Q: The target is the putative acetyltransferase EpsM: MNKLIGVYGASGFGREVMPLVRKQYAHLNKEAFVFIDDADTINDLNGYKVITYKDFLERDTHNKYITIAIADSKIRQLLADKLIADDIQNIDVQADNATILDNVELGEGSIICHHTCLTSNIKVGKYFHANIYSYIAHDCIIGDYVTFAPRVSCNGNIHIHDHAYIGTGAIIKQGTPDKPLIIGNGAVVGMGAVVTKDVPAGAVVVGNPAKPLVKK

The starting minibinder is: SEDFFKSLSAEEKEDFKNLALSLLHRASDEAFQFFELSGSDNEDAAEAFIDFIEARDEILEILEEIFSN

Predicted structure:
Amino acid sequence: MNKLIGVYGASGFGREVMPLVRKQYAHLNKEAFVFIDDADTINDLNGYKVITYKDFLERDTHNKYITIAIADSKIRQLLADKLIADDIQNIDVQADNATILDNVELGEGSIICHHTCLTSNIKVGKYFHANIYSYIAHDCIIGDYVTFAPRVSCNGNIHIHDHAYIGTGAIIKQGTPDKPLIIGNGAVVGMGAVVTKDVPAGAVVVGNPAKPLVKK
Amino acid sequence: SEDFFKSLSAEEKEDFKNLALSLLHRASDEAFQFFELSGSDNEDAAEAFIDFIEARDEILEILEEIFSN
Repeated sequence: MNKLIGVYGASGFGREVMPLVRKQYAHLNKEAFVFIDDADTINDLNGYKVITYKDFLERDTHNKYITIAIADSKIRQLLADKLIADDIQNIDVQADNATILDNVELGEGSIICHHTCLTSNIKVGKYFHANIYSYIAHDCIIGDYVTFAPRVSCNGNIHIHDHAYIGTGAIIKQGTPDKPLIIGNGAVVGMGAVVTKDVPAGAVVVGNPAKPLVKK
Repeated sequence: SEDFFKSLSAEEKEDFKNLALSLLHRASDEAFQFFELSGSDNEDAAEAFIDFIEARDEILEILEEIFSN
């Protein structure tokens, strides 16, 4: 075996990502693909072995690659740093029907799922997740470790800072070239929210129009 | 305690870190799923999610400190 490909995370999302990886590397035998989970209570998931990260490193294969299928951006970042420290290469994962148009830059370690569209003049940082049916329109700047849940509508001239989470079916109103709409670092946009104004760093916003949650 | 972690070998520290991260990942998946399933108008679920995020950040800070020493 000249390549070993790990999907880090044996959760529901990891199980969704494995078929994308298998198709992207269809020339490899099934044994080239494993899940990585260090709290190992099962050894087989959807017909793939589940091994610890230590066992992955100990495999007698020099060409080792990992995609981090973990939605929590802070855990994803810590694991990404561990890959660098252990000299393990990350891979970019992209569904075959994802559409990427002109002048799109994607940082390393992305997972771009089925039925997504990144249109034009877009810059995306590292370890970005775009789950199924999500899109990014023109002139957007997306930071590192940003997570889109399914069916996110990211319209034009929007800036999303590092570690932001955009919930299922959220809609973000377009900005303008001289005043883009800003979603701040680590902000959380709830399921189905309609964002019409900037979201402060660390804020959790919900509803239509989206408003910050205030703890009672 | 700090003394306990100082007594661990490099391999034992790495094993502990990997296990802790896997457990935290599972807890985080459950927290995000709970938040998504509860809907955007459930203030109690949103407050619980905020509390989880704060605890997760604190745990990650502790893990990073242990492994930087």

A: All structures and binding outcomes here come from computation, not from experiment.

Q: What does Ser40→Gly do? This binder loop serine rests against target Val206.

A: Predicted binding is unchanged, so the starting design stays the baseline. Glycine only grazes Val206, suggesting that serine's contact matters little.

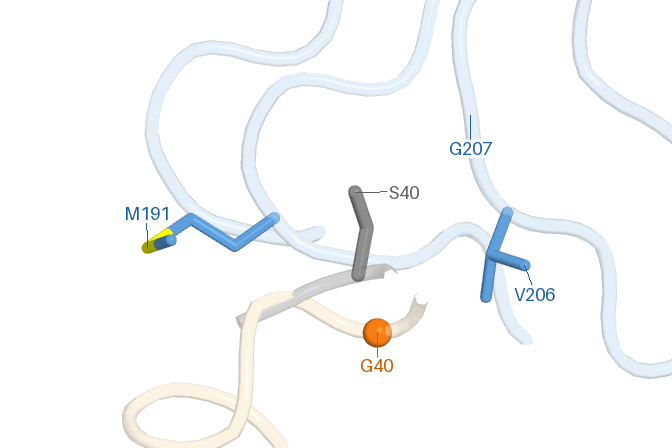
Ser40→Gly, with the old side chain gray, the new residue orange, and target Met191, Val206 and Gly207 blue. Each close-up shows one of several predicted models, with close polar atoms joined by dashes; the text counts only contacts that most of the models share.

Q: How about Glu11→Arg with Ala46→Val? Glu11, in helix 2, forms a salt bridge with target Lys54; Ala46, in helix 3, touches target Leu213.

A: The pair is predicted to be tolerated but is not kept. Arginine pairs with target Asp86 instead, perhaps an even trade. Valine adds target Val206, while binder Glu47 loses a hydrogen bond to the target backbone.

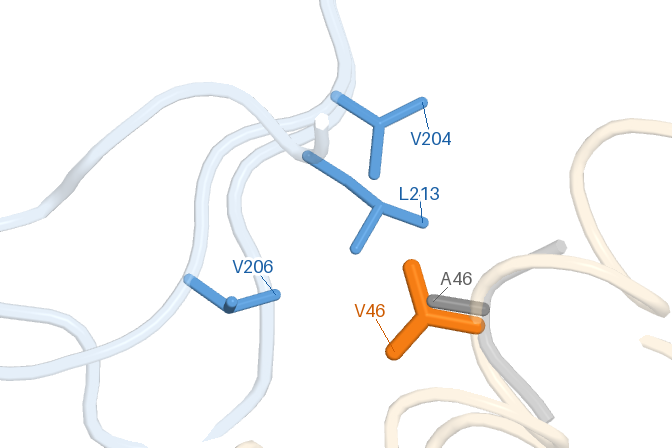
Ala46→Val with target Val204, Val206 and Leu213.

Q: Binder Asn18, in helix 2, contacts target Asp38 and hydrogen-bonds to target Lys82. What about Asn18→Val?

A: Predicted binding is improved, making this the baseline. Valine nestles against target Asp38, Tyr53 and Lys82, and binder Glu14 gains a salt bridge to that lysine. A compact nonpolar group probably suits the aromatic ring and lysine's hydrocarbon stem.

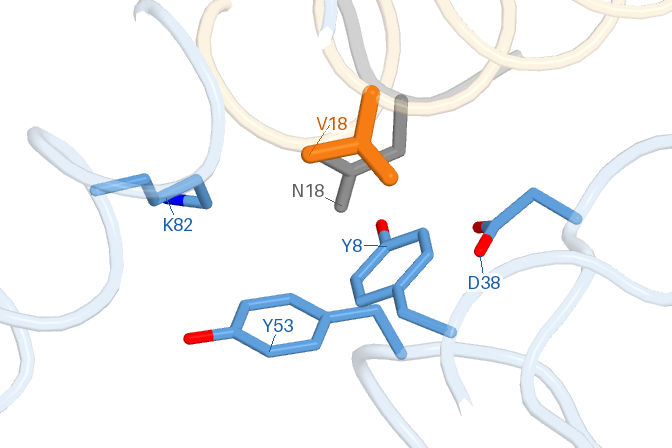
Asn18→Val with target Tyr8, Asp38, Tyr53 and Lys82.

Q: And Ser28→Gln, where the helix 2 serine hydrogen-bonds to target Asp72?

A: It is predicted to be severely damaging and is dropped. No reliable bound arrangement emerges, so crowding by the longer side chain is only a guess.

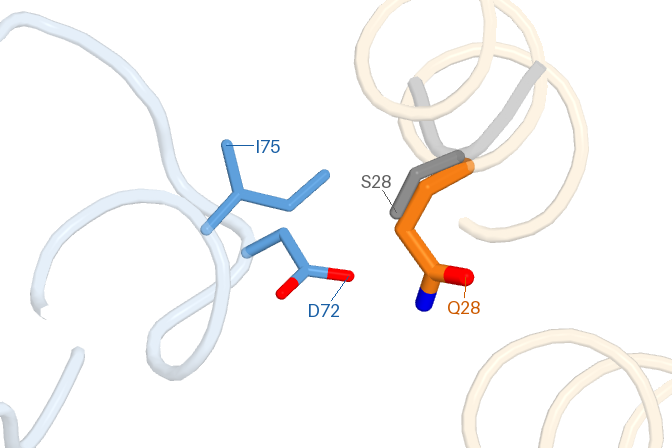
Ser28→Gln with target Asp72 and Ile75.

Q: What of Leu19→Lys with Arg56→Asn? Leu19 touches target Asp38; Arg56, in helix 3, pairs with target Asp72 and lies against target Lys74.

A: Predicted binding is sharply reduced, and neither is kept. The binder's placement becomes uncertain. Losing the salt bridge or the leucine's packing could be responsible.

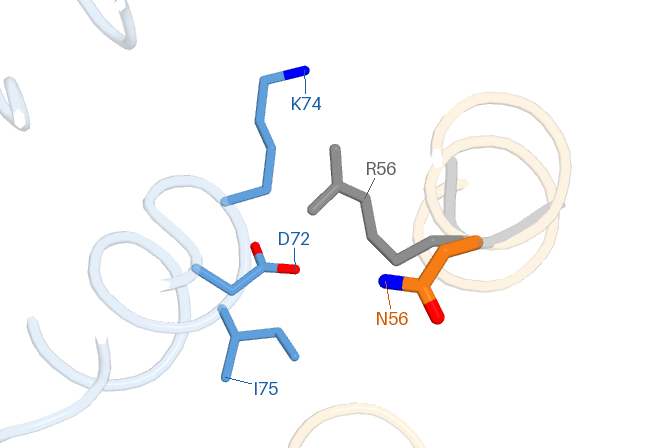
Arg56→Asn with target Asp72, Lys74 and Ile75.

Q: Binder Lys17, in helix 2, has no consistent target contact. How does Lys17→Tyr fare?

A: The mutation is predicted to be advantageous and joins Val18 in the baseline. Tyrosine lies against target Lys82, plausibly adding packing while removing a positive charge near another.

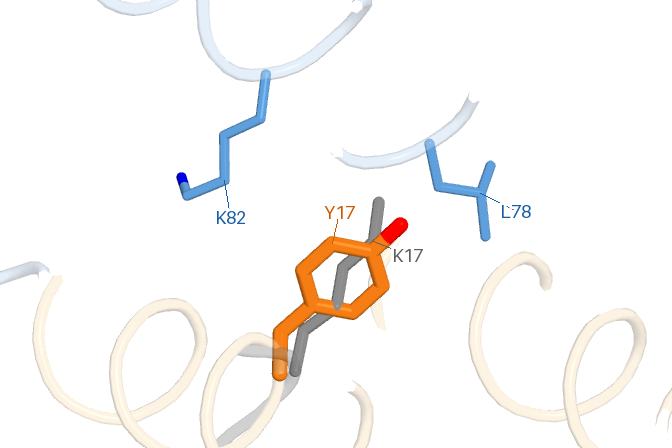
Lys17→Tyr with target Leu78 and Lys82.

Q: And Glu47→Gln in helix 3, where glutamate touches target Lys215?

A: Predicted binding is unchanged, and the baseline stands. Glutamine touches target Lys216 instead; the negative charge seems dispensable.

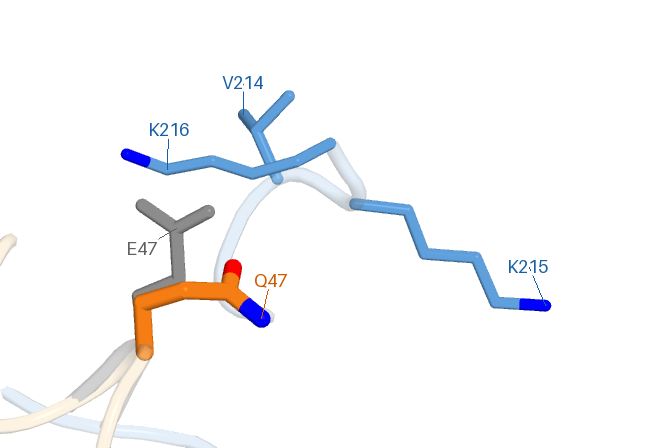
Glu47→Gln with target Val214, Lys215 and Lys216.

Q: Binder Phe32, in helix 2, sits against target Tyr165. What does Phe32→Tyr do?

A: It is predicted to be tolerated, though not adopted. The ring keeps the same partner, and the hydroxyl apparently adds little.

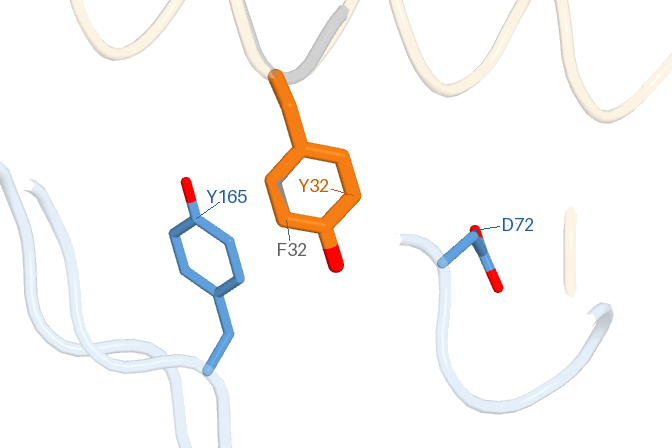
Phe32→Tyr with target Asp72 and Tyr165.

Q: What about Glu36→Val with Arg56→Asp? Glu36, in helix 2, hydrogen-bonds to target Tyr165 and Thr168, and Arg56 bridges to target Asp72.

A: Together they are predicted to be highly damaging and are discarded. No dependable complex remains to inspect. Aspartate may repel Asp72, and both designs lacking Arg56 suffer badly, but neither isolates it.

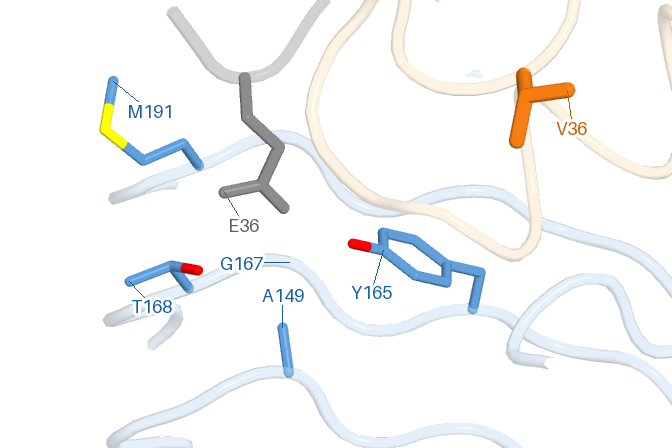
Glu36→Val laid onto the earlier design's pose, with target Tyr165, Thr168 and Met191.

Q: How about His25→Gly with Ser28→Met? In helix 2, His25 contacts target Ile70, and Ser28 bonds to target Asp72.

A: Predicted binding is reduced, so the baseline holds. Glycine hardly reaches target Ile70 and Ile75, methionine meets Asp72 without the hydrogen bond, and binder Tyr17 loses its contact. Either mutation could be at fault; glycine also tends to destabilize helices.

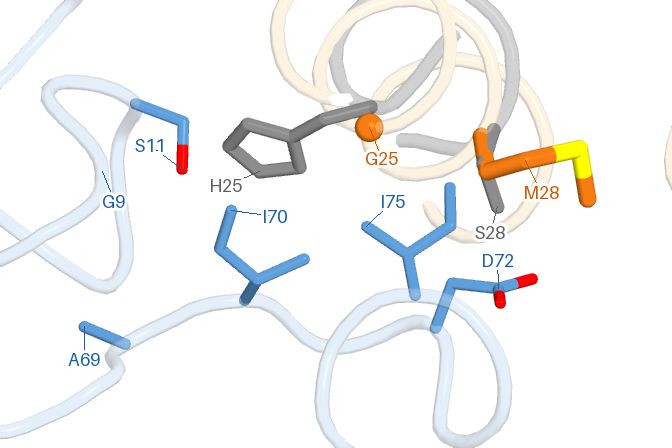
His25→Gly and Ser28→Met with target Ile70, Asp72 and Ile75.

Q: And His25→Met alone, at that same contact with target Ile70?

A: This is predicted to be damaging and is set aside. Methionine reaches target Ile70 and Ile75, but binder Asp15, Val18 and Leu19 each lose a contact. Histidine's shape may seat the helix better.

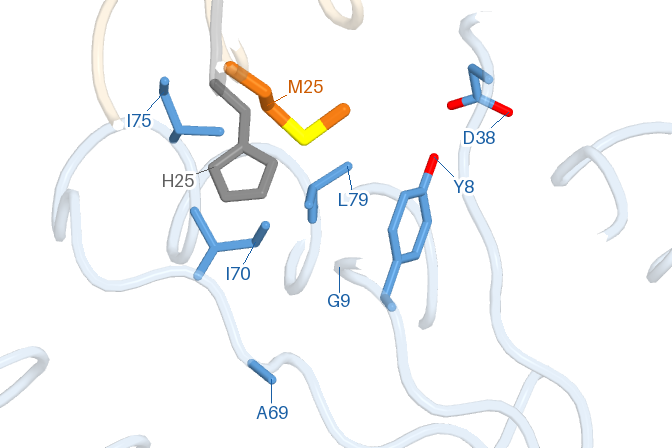
His25→Met with target Tyr8, Ile70, Ile75 and Leu79.

Q: Binder Ser22, in helix 2, touches target Asp38 and Ala39, hydrogen-bonding to the former's backbone. What about Ser22→Ala?

A: Predicted binding is unchanged, and serine stays. Alanine keeps both neighbors without the bond, so a close fit probably matters more than the hydroxyl.

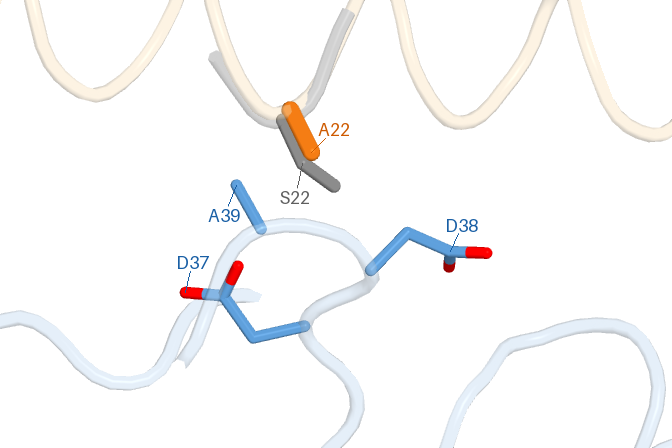
Ser22→Ala with target Asp37, Asp38 and Ala39.

Q: What does Glu54→Asp do to a design whose helix 3 glutamate pairs with target Lys215?

A: It is predicted to be tolerated, without being carried forward. The shorter aspartate has no lasting target contact, suggesting that this salt bridge contributes little.

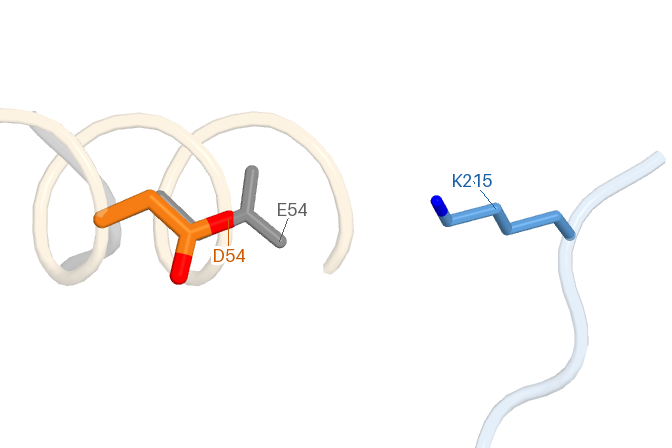
Glu54→Asp with target Lys215.

Q: Late in helix 3, binder Glu64 leans on target Leu78. How does Glu64→Gln fare?

A: Predicted binding is unchanged, as is the baseline. Glutamine makes the same contact, so removing the charge alone seems to offer nothing.

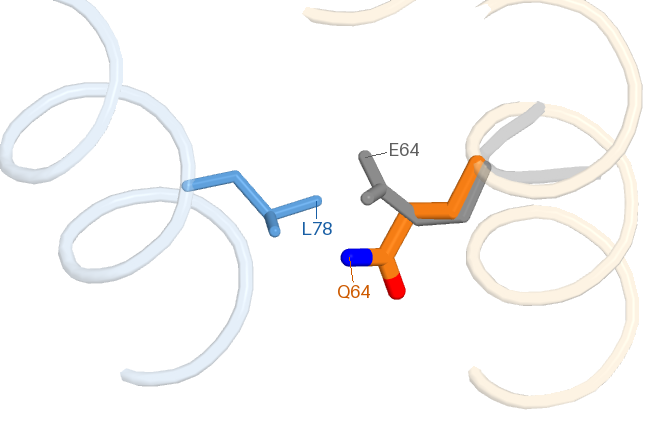
Glu64→Gln with target Leu78.

Q: And Tyr17→Trp with Asp29→Gln? Tyr17 touches target Lys82, while Asp29, also in helix 2, hydrogen-bonds to target Ser11.

A: With these, predicted binding is reduced, and both are dropped. Tryptophan spans target Leu78 and Lys82, but binder Val18 loses that lysine, and glutamine touches Ser11 without bonding. Either the larger ring or the missing bond might explain it.

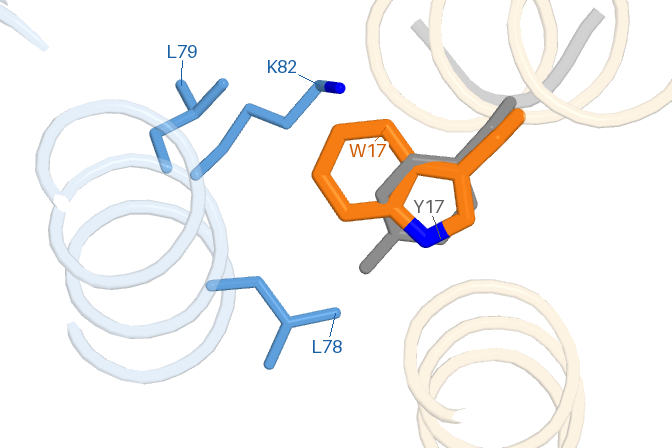
Tyr17→Trp with target Leu78, Leu79 and Lys82.

Q: What about Glu36→Asn, given glutamate's hydrogen bonds to target Tyr165 and Thr168?

A: The mutation is predicted to be tolerated, though glutamate is retained. Asparagine only brushes target Tyr165 and Met191, so those bonds appear dispensable. That points toward Arg56→Asp in the earlier pair, without clearing valine.

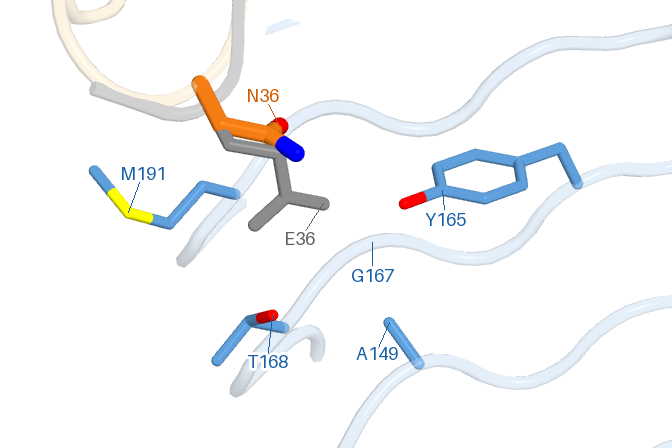
Glu36→Asn with target Tyr165, Thr168 and Met191.

Q: How about Ala46→Asn with Glu64→Ile? The old residues touch target Leu213 and Leu78, respectively.

A: The pair is predicted to be advantageous, and both enter the baseline. Each keeps its partner, while binder Phe49 replaces binder Ile50 against target Val204. Nonpolar isoleucine may suit Leu78 better than glutamate or glutamine, but neither mutation can be credited alone.

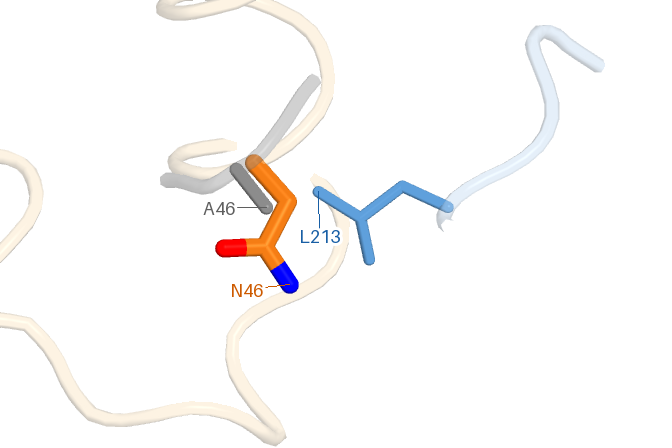
Ala46→Asn with target Leu213.

Q: Which design is best overall?

A: Predicted binding is greatly improved over the start, with a confidently modelled interface, in the design carrying Lys17→Tyr, Asn18→Val, Ala46→Asn and Glu64→Ile: SEDFFKSLSAEEKEDFYVLALSLLHRASDEAFQFFELSGSDNEDANEAFIDFIEARDEILEILIEIFSN

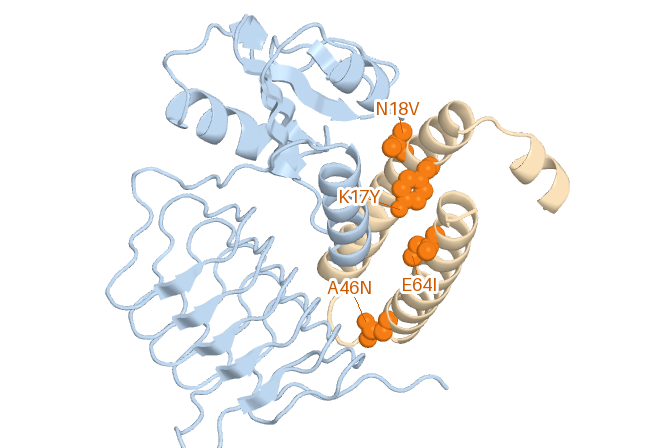
The final complex, with the target pale blue, the binder pale orange and the mutated side chains as orange spheres.

Q: What does this target want from a binder?

A: The predictions favor packing around target Lys82, with tyrosine at binder position 17 and a compact nonpolar valine at 18. They also favor Asn46 and Ile64 together, against target Leu213 and Leu78.

They support keeping binder His25 against target Ile70, and the small, polar Ser28 and probably the positive Arg56 beside target Asp72. An aromatic ring at binder position 32 meets target Tyr165, while binder Phe35 and Phe49 cover a valine-rich patch, although their importance is untested.

Binder positions 22, 36, 40, 47 and 54 each accept a substitution, so not every modelled hydrogen bond or salt bridge needs preserving. The predictions argue against methionine at 25 and glutamine at 28 and, less certainly because the mutations come in pairs, against replacing Leu19, Asp29 or Arg56, or placing tryptophan at 17, glycine at 25, methionine at 28 or valine at 36.